Side-chain changes in a nanobody against the Nitratidesulfovibrio Hpt protein

The binder, a 117-residue nanobody, covers a largely helical surface of the Nitratidesulfovibrio Hpt protein, where hydrophobic side chains lie among charged ones. All structures and effects on binding described here are computed predictions, not measurements.

Target sequence: MSQPPLPPVFDIDGVLHRLQGDREFLTLLLDTFLPDFADRLTKMQVALGEGRLADLARLAHSLKGASATIGASRLHQRAAALDQACRDEDMATARLEWLGLLEDADLTREQIGAWLTANRT

Starting binder sequence: EVQLVESGGGLVQPGGSLTLSCAASGFTFSDFIMAWYRQAPGKKRELVAYIIPDGSTRYMKSVKGRFTISRDNAKNSVYLQMNSLRAEDTAVYYCAAANYLSLEKYWGQGTLVTVSS

The predicted pose of the binder on its target:
Amino acid sequence: MSQPPLPPVFDIDGVLHRLQGDREFLTLLLDTFLPDFADRLTKMQVALGEGRLADLARLAHSLKGASATIGASRLHQRAAALDQACRDEDMATARLEWLGLLEDADLTREQIGAWLTANRT
Amino acid sequence: EVQLVESGGGLVQPGGSLTLSCAASGFTFSDFIMAWYRQAPGKKRELVAYIIPDGSTRYMKSVKGRFTISRDNAKNSVYLQMNSLRAEDTAVYYCAAANYLSLEKYWGQGTLVTVSS
């Protein structure tokens, strides 16, 4: 009967643990992730707008992996749902998951940006 | 095989300048963040500067305004121009390459910079 709680937007403790506490290294990684993430969103938006669900599935699958690696746990969950909707050829669900992904993208950029501001050398 | 080879280290007087170079191979250079680290005797290795694929740069506070990082993707090379050098800049300088997809850093062997009269 219970739903699992939503994952954190940015699981800073999890990713830092995997990096053995190396905050400087995480800063470098996040500075690369953010512009790459923006580019991925642009490509995904085009693919959805053109009805190219197979391409969108590949892009969502790639974002799923990248998000998991950098600790963007909510984006990971959303990208997985979008990937599944695209593989199911369910355009209506894909559009809804895309809107949710955009919302989670804003939250993710905000939290990563705040962390970078507090931790830059 | 990833290789990062630093060069350009040496002995300089305080106030002097030096340019470090790092030649890279074994990965798609333009996709990687490139960084310079340094390790002074008895201290931990610390980040000095980095440049991401889009050309944006960051510097540690003590070197900002004195050091400039740049990259030449056609030559698979990253550079560190060091001006107004101080004794506290004495260290082994390491080139590093990173990509967030792997969470790994690749290191060069280092080049020694000594700032002393």
């Amino acid at each position: 009967m219970s739903q699992p709680p939503l994952p954190p937007v940015f699981d800073i403790d999890g990713v830092l643990h995997r990096l053995q506490g190396d905050r400087e290294f995480l800063t470098l990684l996040l500075d690369t992730f953010l512009p790459d993430f923006a580019d991925r969103l642009t490509k995904m938006q085009v693919a959805l707008g053109e009805g190219r669900l197979a391409d969108l599935a590949r892009l969502a699958h790639s974002l799923k992996g990248a998000s998991a690696t950098i600790g963007a746990s909510r984006l990971h969950q959303r990208a997985a749902a979008l990937d599944q909707a695209c593989r199911d050829e369910d355009m209506a669900t894909a559009r809804l998951e895309w809107l949710g992904l955009l919302e989670d993208a804003d939250l993710t950029r905000e939290q990563i940006g705040a962390w970078l501001t507090a931790n830059r050398t | 095989e990833v290789q990062l080879v630093e060069s350009g280290g040496g002995l300089v007087q305080p106030g002097g300048s030096l340019t470090l170079s790092c030649a890279a191979s074994g990965f798609t250079f333009s996709d990687f963040i490139m960084a310079w680290y340094r390790q002074a005797p008895g201290k931990k290795r610390e980040l000095v500067a980095y440049i991401i694929p889009d050309g944006s740069t960051r510097y540690m506070k003590s070197v900002k305004g004195r050091f400039t990082i740049s990259r030449d993707n056609a030559k698979n090379s990253v550079y560190l121009q060091m001006n107004s050098l101080r004794a506290e800049d004495t260290a082994v300088y390491y080139c590093a390459a990173a990509n967030y997809l792997s969470l790994e850093k690749y290191w060069g062997q280092g080049t020694l910079v000594t700032v002393s009269s």

Numbering is sequential along each chain and follows no antibody scheme. Initially, binder I33 (CDR1), L47 (framework) and Y50 (CDR2) gather around target L28, while CDR3 reaches target residues including D22, F25, D36 and T69. Each candidate changes the working design, meaning the best binder so far.

(1) The model predicts that I33→T in CDR1 and A98→Y in CDR3 weaken the interface. Binder I33 originally rests against target L28, and A98 against target F25. The candidate cannot be placed reliably, so its contacts are unknown, but tyrosine may be too large for the alanine's space. The starting design stays.

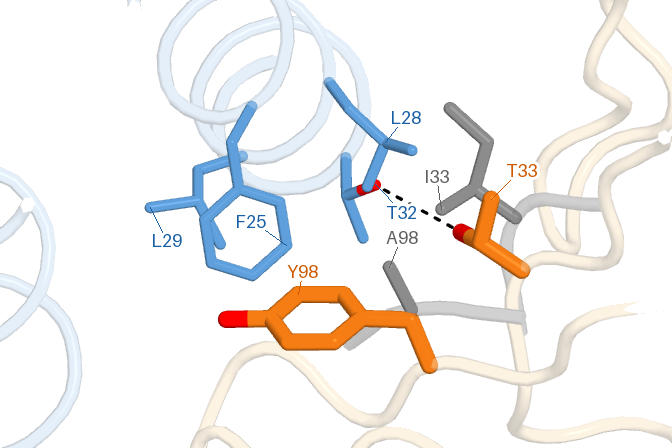
I33→T and A98→Y beside target F25, L28, L29 and T32, with old side chains gray, new ones orange and target residues blue. Dashes in these pictures mark polar contacts in a single prediction; a bond that most other predictions lack is treated as absent in the text.

(2) Once N99→E and L101→M are in CDR3, affinity is expected to be lower. Beforehand, N99 only grazes target L29 and L101 contacts target A66. No dependable binding position emerges afterward. A charge near a hydrophobic residue could be costly, although the two effects cannot be separated. Neither change is kept.

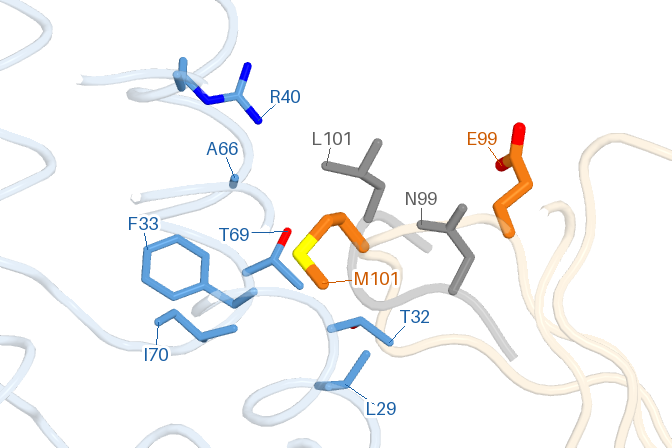
N99→E and L101→M with target L29, R40, A66 and T69.

(3) R58→Y in CDR2 and K105→L in CDR3 leave the nanobody a much weaker predicted binder. R58 forms a salt bridge with target D31, and K105 forms one with target D22 while lying against target F25. Neutral replacements can make neither bridge, which may explain why the candidate's placement is uncertain. Both are discarded.

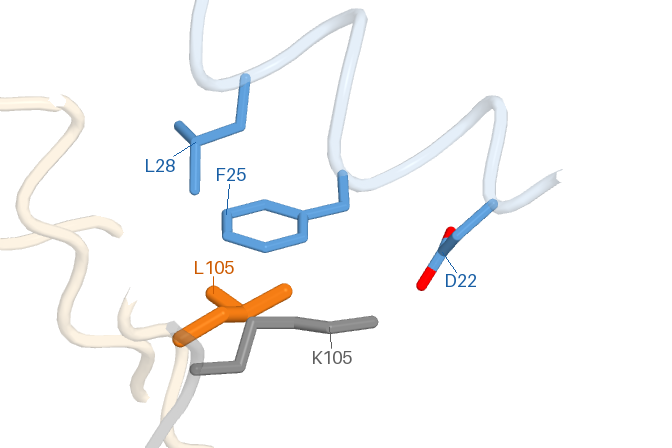
K105→L with target D22, F25 and L28.

(4) Model output for S102→T and K105→R, both in CDR3, is improved binding. Arginine preserves the salt bridge to target D22 and the contact with target F25, perhaps fitting them better with its flat guanidinium group. Position 102 makes no persistent contact in either form. Binder I52 gains target T32, while Y100 loses target A66. These contacts do not clearly explain the gain. This becomes the working design.

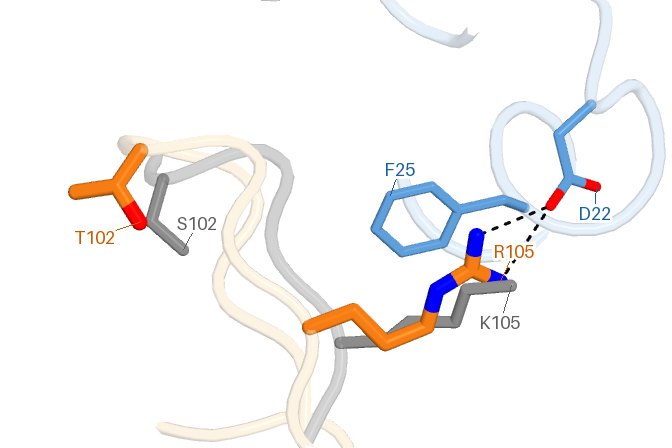
K105→R and S102→T with target D22 and F25.

(5) The main point about I52→Y and R58→H in CDR2, with Y100→V in CDR3, is that they greatly weaken the modelled interaction. I52 touches target D31 and T32, and R58 pairs with the same aspartate. Y100 lies against target L29, T32 and F33 and hydrogen-bonds to target D36 and R40. The new complex is unresolved. Valine lacks tyrosine's reach and hydroxyl, a plausible cause, though any of the changes could contribute. The working design stands.

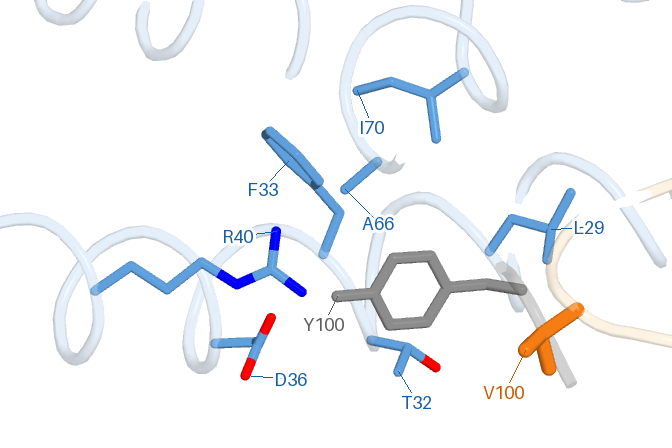
Y100→V with target L29, T32, F33, D36 and R40.

(6) Weaker binding is computed for A98→L and L103→A in CDR3. Leucine at 98 adds target L28 to its contact with target F25, whereas alanine at 103 gives up target L19 and T69 for F25. Binder I33 loses target L29, and L47 loses its backbone hydrogen bond to target E24. Added bulk at one site apparently fails to replace that removed at the other. The pair is dropped.

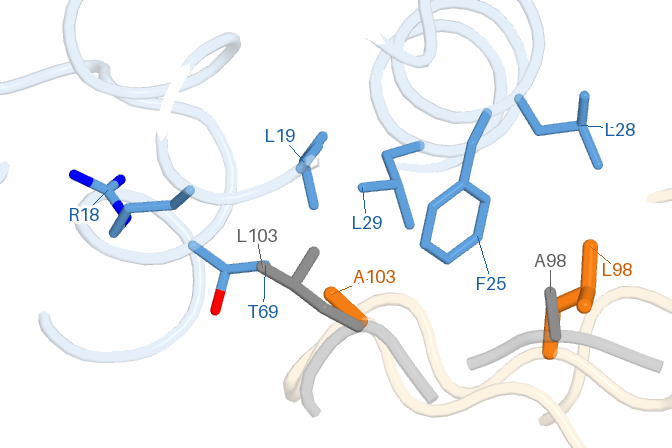
A98→L and L103→A with target L19, F25, L28 and T69.

(7) The model predicts that L103→T and R105→G in CDR3 greatly weaken the interface. Threonine offers less hydrophobic surface for target L19 and T69, and glycine has no side chain to meet target D22 and F25. Both losses probably matter, but there is no trustworthy arrangement to inspect. Candidate 4 remains the working design.

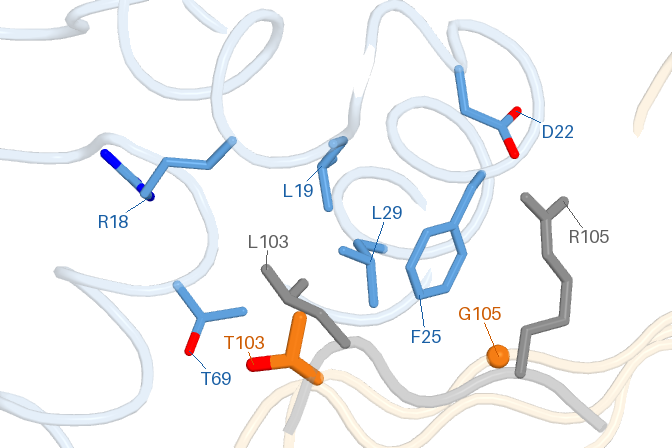
L103→T and R105→G with target L19, D22, F25 and T69.

(8) With Y50→H and R58→E in CDR2, predicted affinity is higher. Histidine keeps the contact with target L28 and the hydrogen bond to target D31. Position 58 swaps partners: arginine pairs with target D31 near the like-charged target R120, whereas glutamate pairs with R120 near the like-charged D31. Binder K61 gains a backbone hydrogen bond with target T121, and L103 trades target L19 for target F25 and L29. Closer engagement of the target's C-terminus may underlie the gain. Both changes are carried forward.

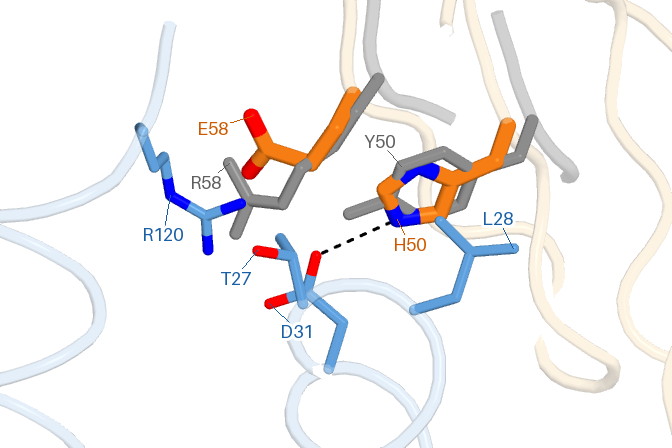
Y50→H and R58→E with target L28, D31 and R120.

(9) E58→L in CDR2 and L103→I in CDR3 are predicted to leave a far weaker binder. Leucine cannot maintain the salt bridge to target R120, and β-branched isoleucine may fit poorly where L103 meets target F25, L29 and T69. The candidate's position is too uncertain to confirm either idea, and it is set aside.

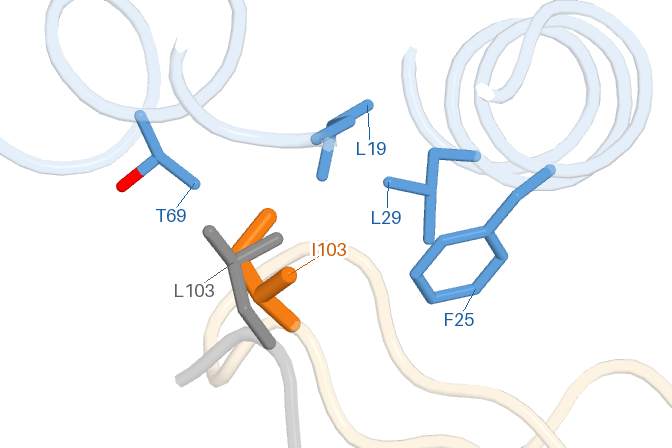
L103→I with target L19, F25, L29 and T69.

(10) For I33→T in CDR1, H50→Y in CDR2 and L101→M in CDR3, the model returns improved binding. Threonine still touches target L28 and turns a packing contact with target T32 into a hydrogen bond. The restored tyrosine adds packing against target D31, while methionine retains leucine's contact with target A66 and backbone hydrogen bond to target T69. Binder Y100 recovers its hydrogen bond to target R40, and L103 its contact with target L19, although I52 loses target T32 and K61 loses target T121. All three changes are adopted. Their joint success suggests that I33→T and L101→M fare poorly in candidates 1 and 2 because of their partners or background.

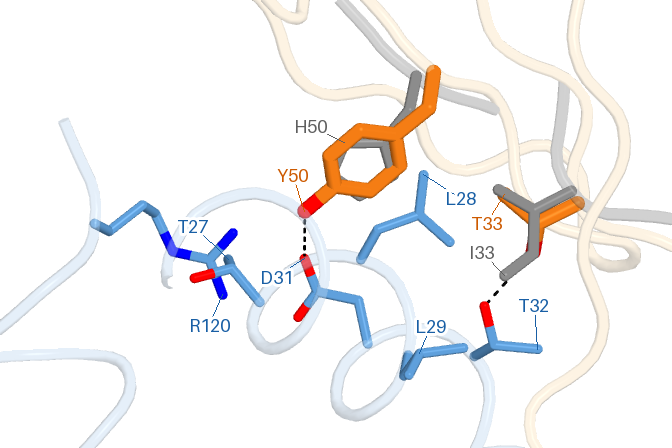
H50→Y and I33→T with target L28, D31 and T32.

(11) The finding for Y50→Q and Y59→V in CDR2 is that they sharply weaken the predicted interaction. Y50 lies against target L28 and D31 and hydrogen-bonds to the latter, while Y59 has no consistent target contact. No reliable complex results. Glutamine may lack the packing that a ring supplies, and valine could disturb the nanobody itself. Neither is retained.

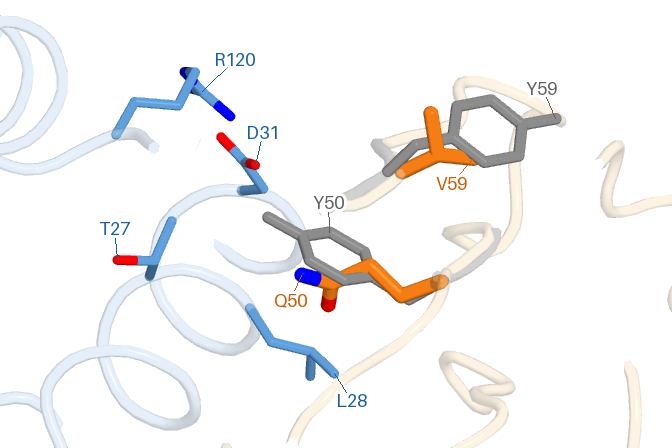
Y50→Q and Y59→V, overlaid on the earlier design's pose, with target L28, D31 and R120.

(12) Much weaker binding is computed for T33→L in CDR1 and R105→V in CDR3. Position 33 exchanges target L28 and the hydrogen bond to target T32 for contact with target L29. Position 105 leaves target D22 and F25 for target R18 and L19. The whole binder shifts: framework Y37 now hydrogen-bonds to target D22, and Y50 moves from target D31 to target F25. The lost polar links may help hold the original alignment. The working design is unchanged.

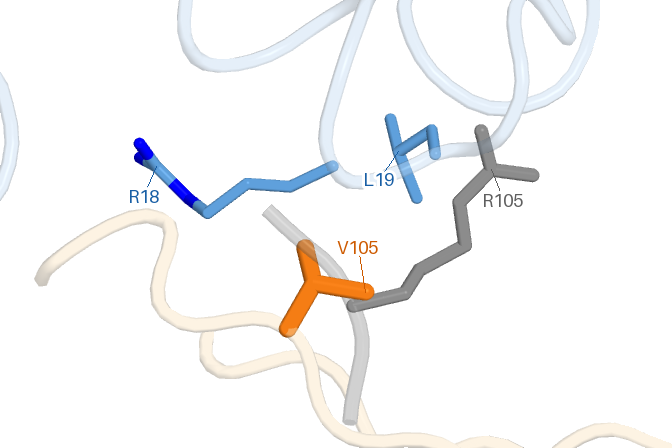
R105→V with target R18 and L19, the old binder overlaid on the new pose.

(13) According to the model, P53→I and E58→R in CDR2 weaken the interface. Position 53 stays marginal, brushing target D36 instead of target T32, and binder D54 gains target P35. Arginine at 58 restores the salt bridge to target D31 but replaces the attraction to target R120 with repulsion, possibly an unfavorable trade. The candidate is not kept.

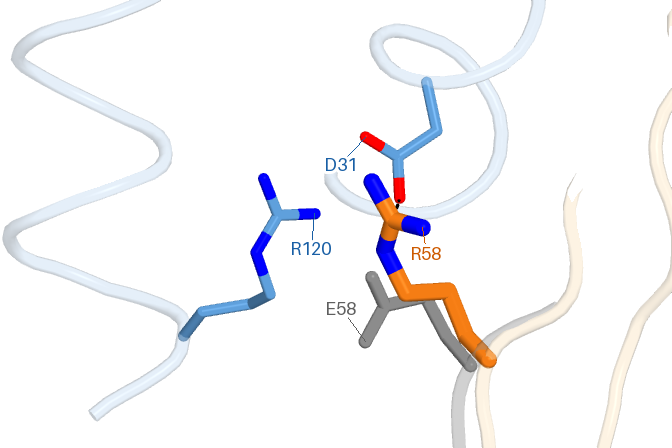
E58→R with target D31 and R120.

(14) Once Y50→V is in CDR2 and M101→N and L103→Y are in CDR3, expected affinity is far lower. Valine cannot reproduce the Y50 hydrogen bond to target D31, asparagine is more polar than the methionine on target A66, and tyrosine may crowd the leucine's site at target R18, L19 and T69. Without a credible placement, these explanations remain tentative. All three changes are dropped.

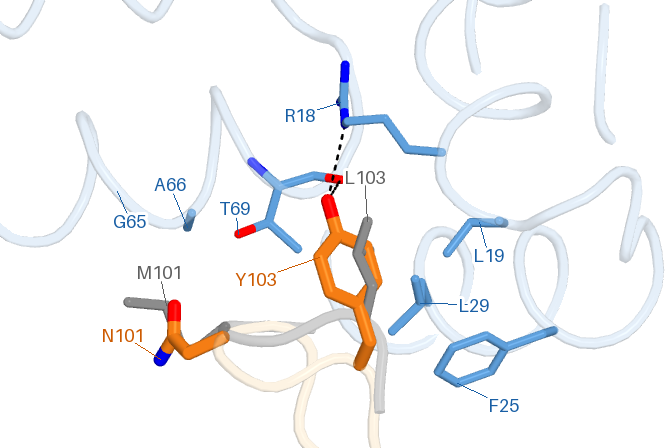
L103→Y and M101→N with target R18, L19, A66 and T69.

(15) T33→I in CDR1, E58→R in CDR2 and N99→S in CDR3 leave a weaker binder in the model. Isoleucine touches target L28, L29 and T32 but forfeits the hydrogen bond, and position 58 again switches its salt bridge from target R120 to target D31. Position 99 still only skims target L29, while binder P53 gains target T32. This second decline involving E58→R suggests a preference for glutamate, though neither candidate isolates it. The changes are discarded.

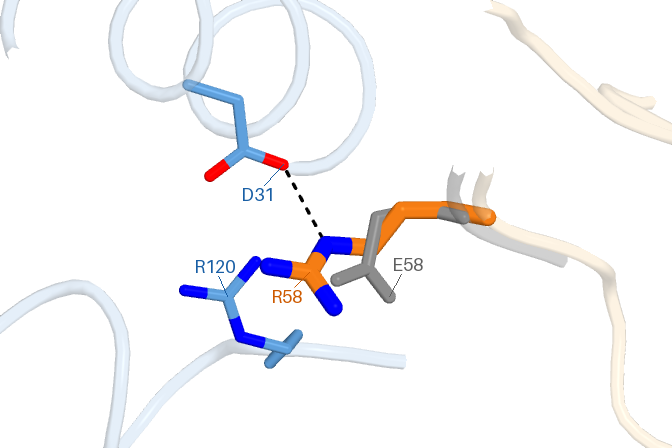
E58→R beside target D31 and R120.

(16) Model output for M101→E and L103→H in CDR3 is severely impaired binding. M101 rests on target A66, and L103 on target R18, L19 and T69. The new contacts cannot be assigned with confidence, but charged or polar groups probably suit these packing sites poorly. Neither change is adopted.

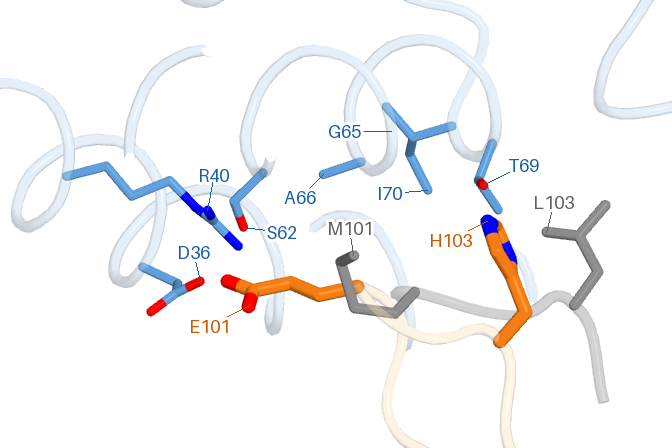
M101→E and L103→H, overlaid on the earlier design's pose, with target D36, R40, A66 and T69.

The best design overall is candidate 10, whose interface is confidently modelled and whose predicted binding is far better than the starting design's. It differs from the start by I33→T, R58→E, L101→M, S102→T and K105→R.

Final binder sequence: EVQLVESGGGLVQPGGSLTLSCAASGFTFSDFTMAWYRQAPGKKRELVAYIIPDGSTEYMKSVKGRFTISRDNAKNSVYLQMNSLRAEDTAVYYCAAANYMTLERYWGQGTLVTVSS

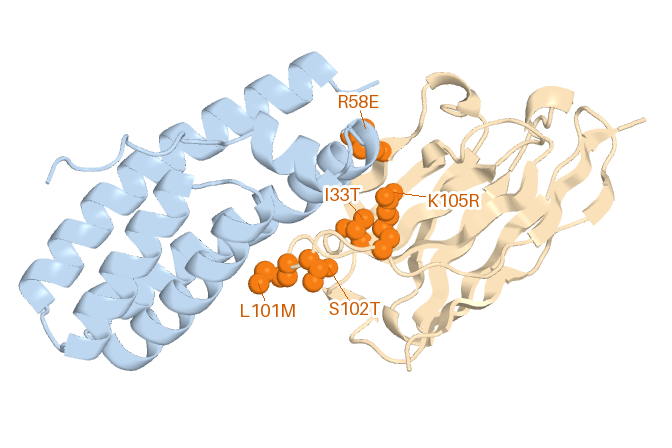
The final complex, with the target pale blue, the binder pale orange and side chains that differ from the start as orange spheres.

Against this target, the predictions favor hydrophobic packing held in register by polar contacts, although every preference is inferred from combined changes. In CDR3, they favor a small residue at 98 against target F25, tyrosine at 100 reaching target D36 and R40, methionine or leucine at 101 on target A66, leucine at 103 by target L19 and T69, and a positive side chain at 105 for target D22. Around target L28, they favor threonine at 33 to hydrogen-bond with target T32 and a hydrogen-bonding ring at 50 for target D31, with glutamate at 58 facing target R120. They argue against bulk at 98, shortened or polar replacements at 103, loss of the rings at 50 and 100, and uncharged residues at 58 and 105.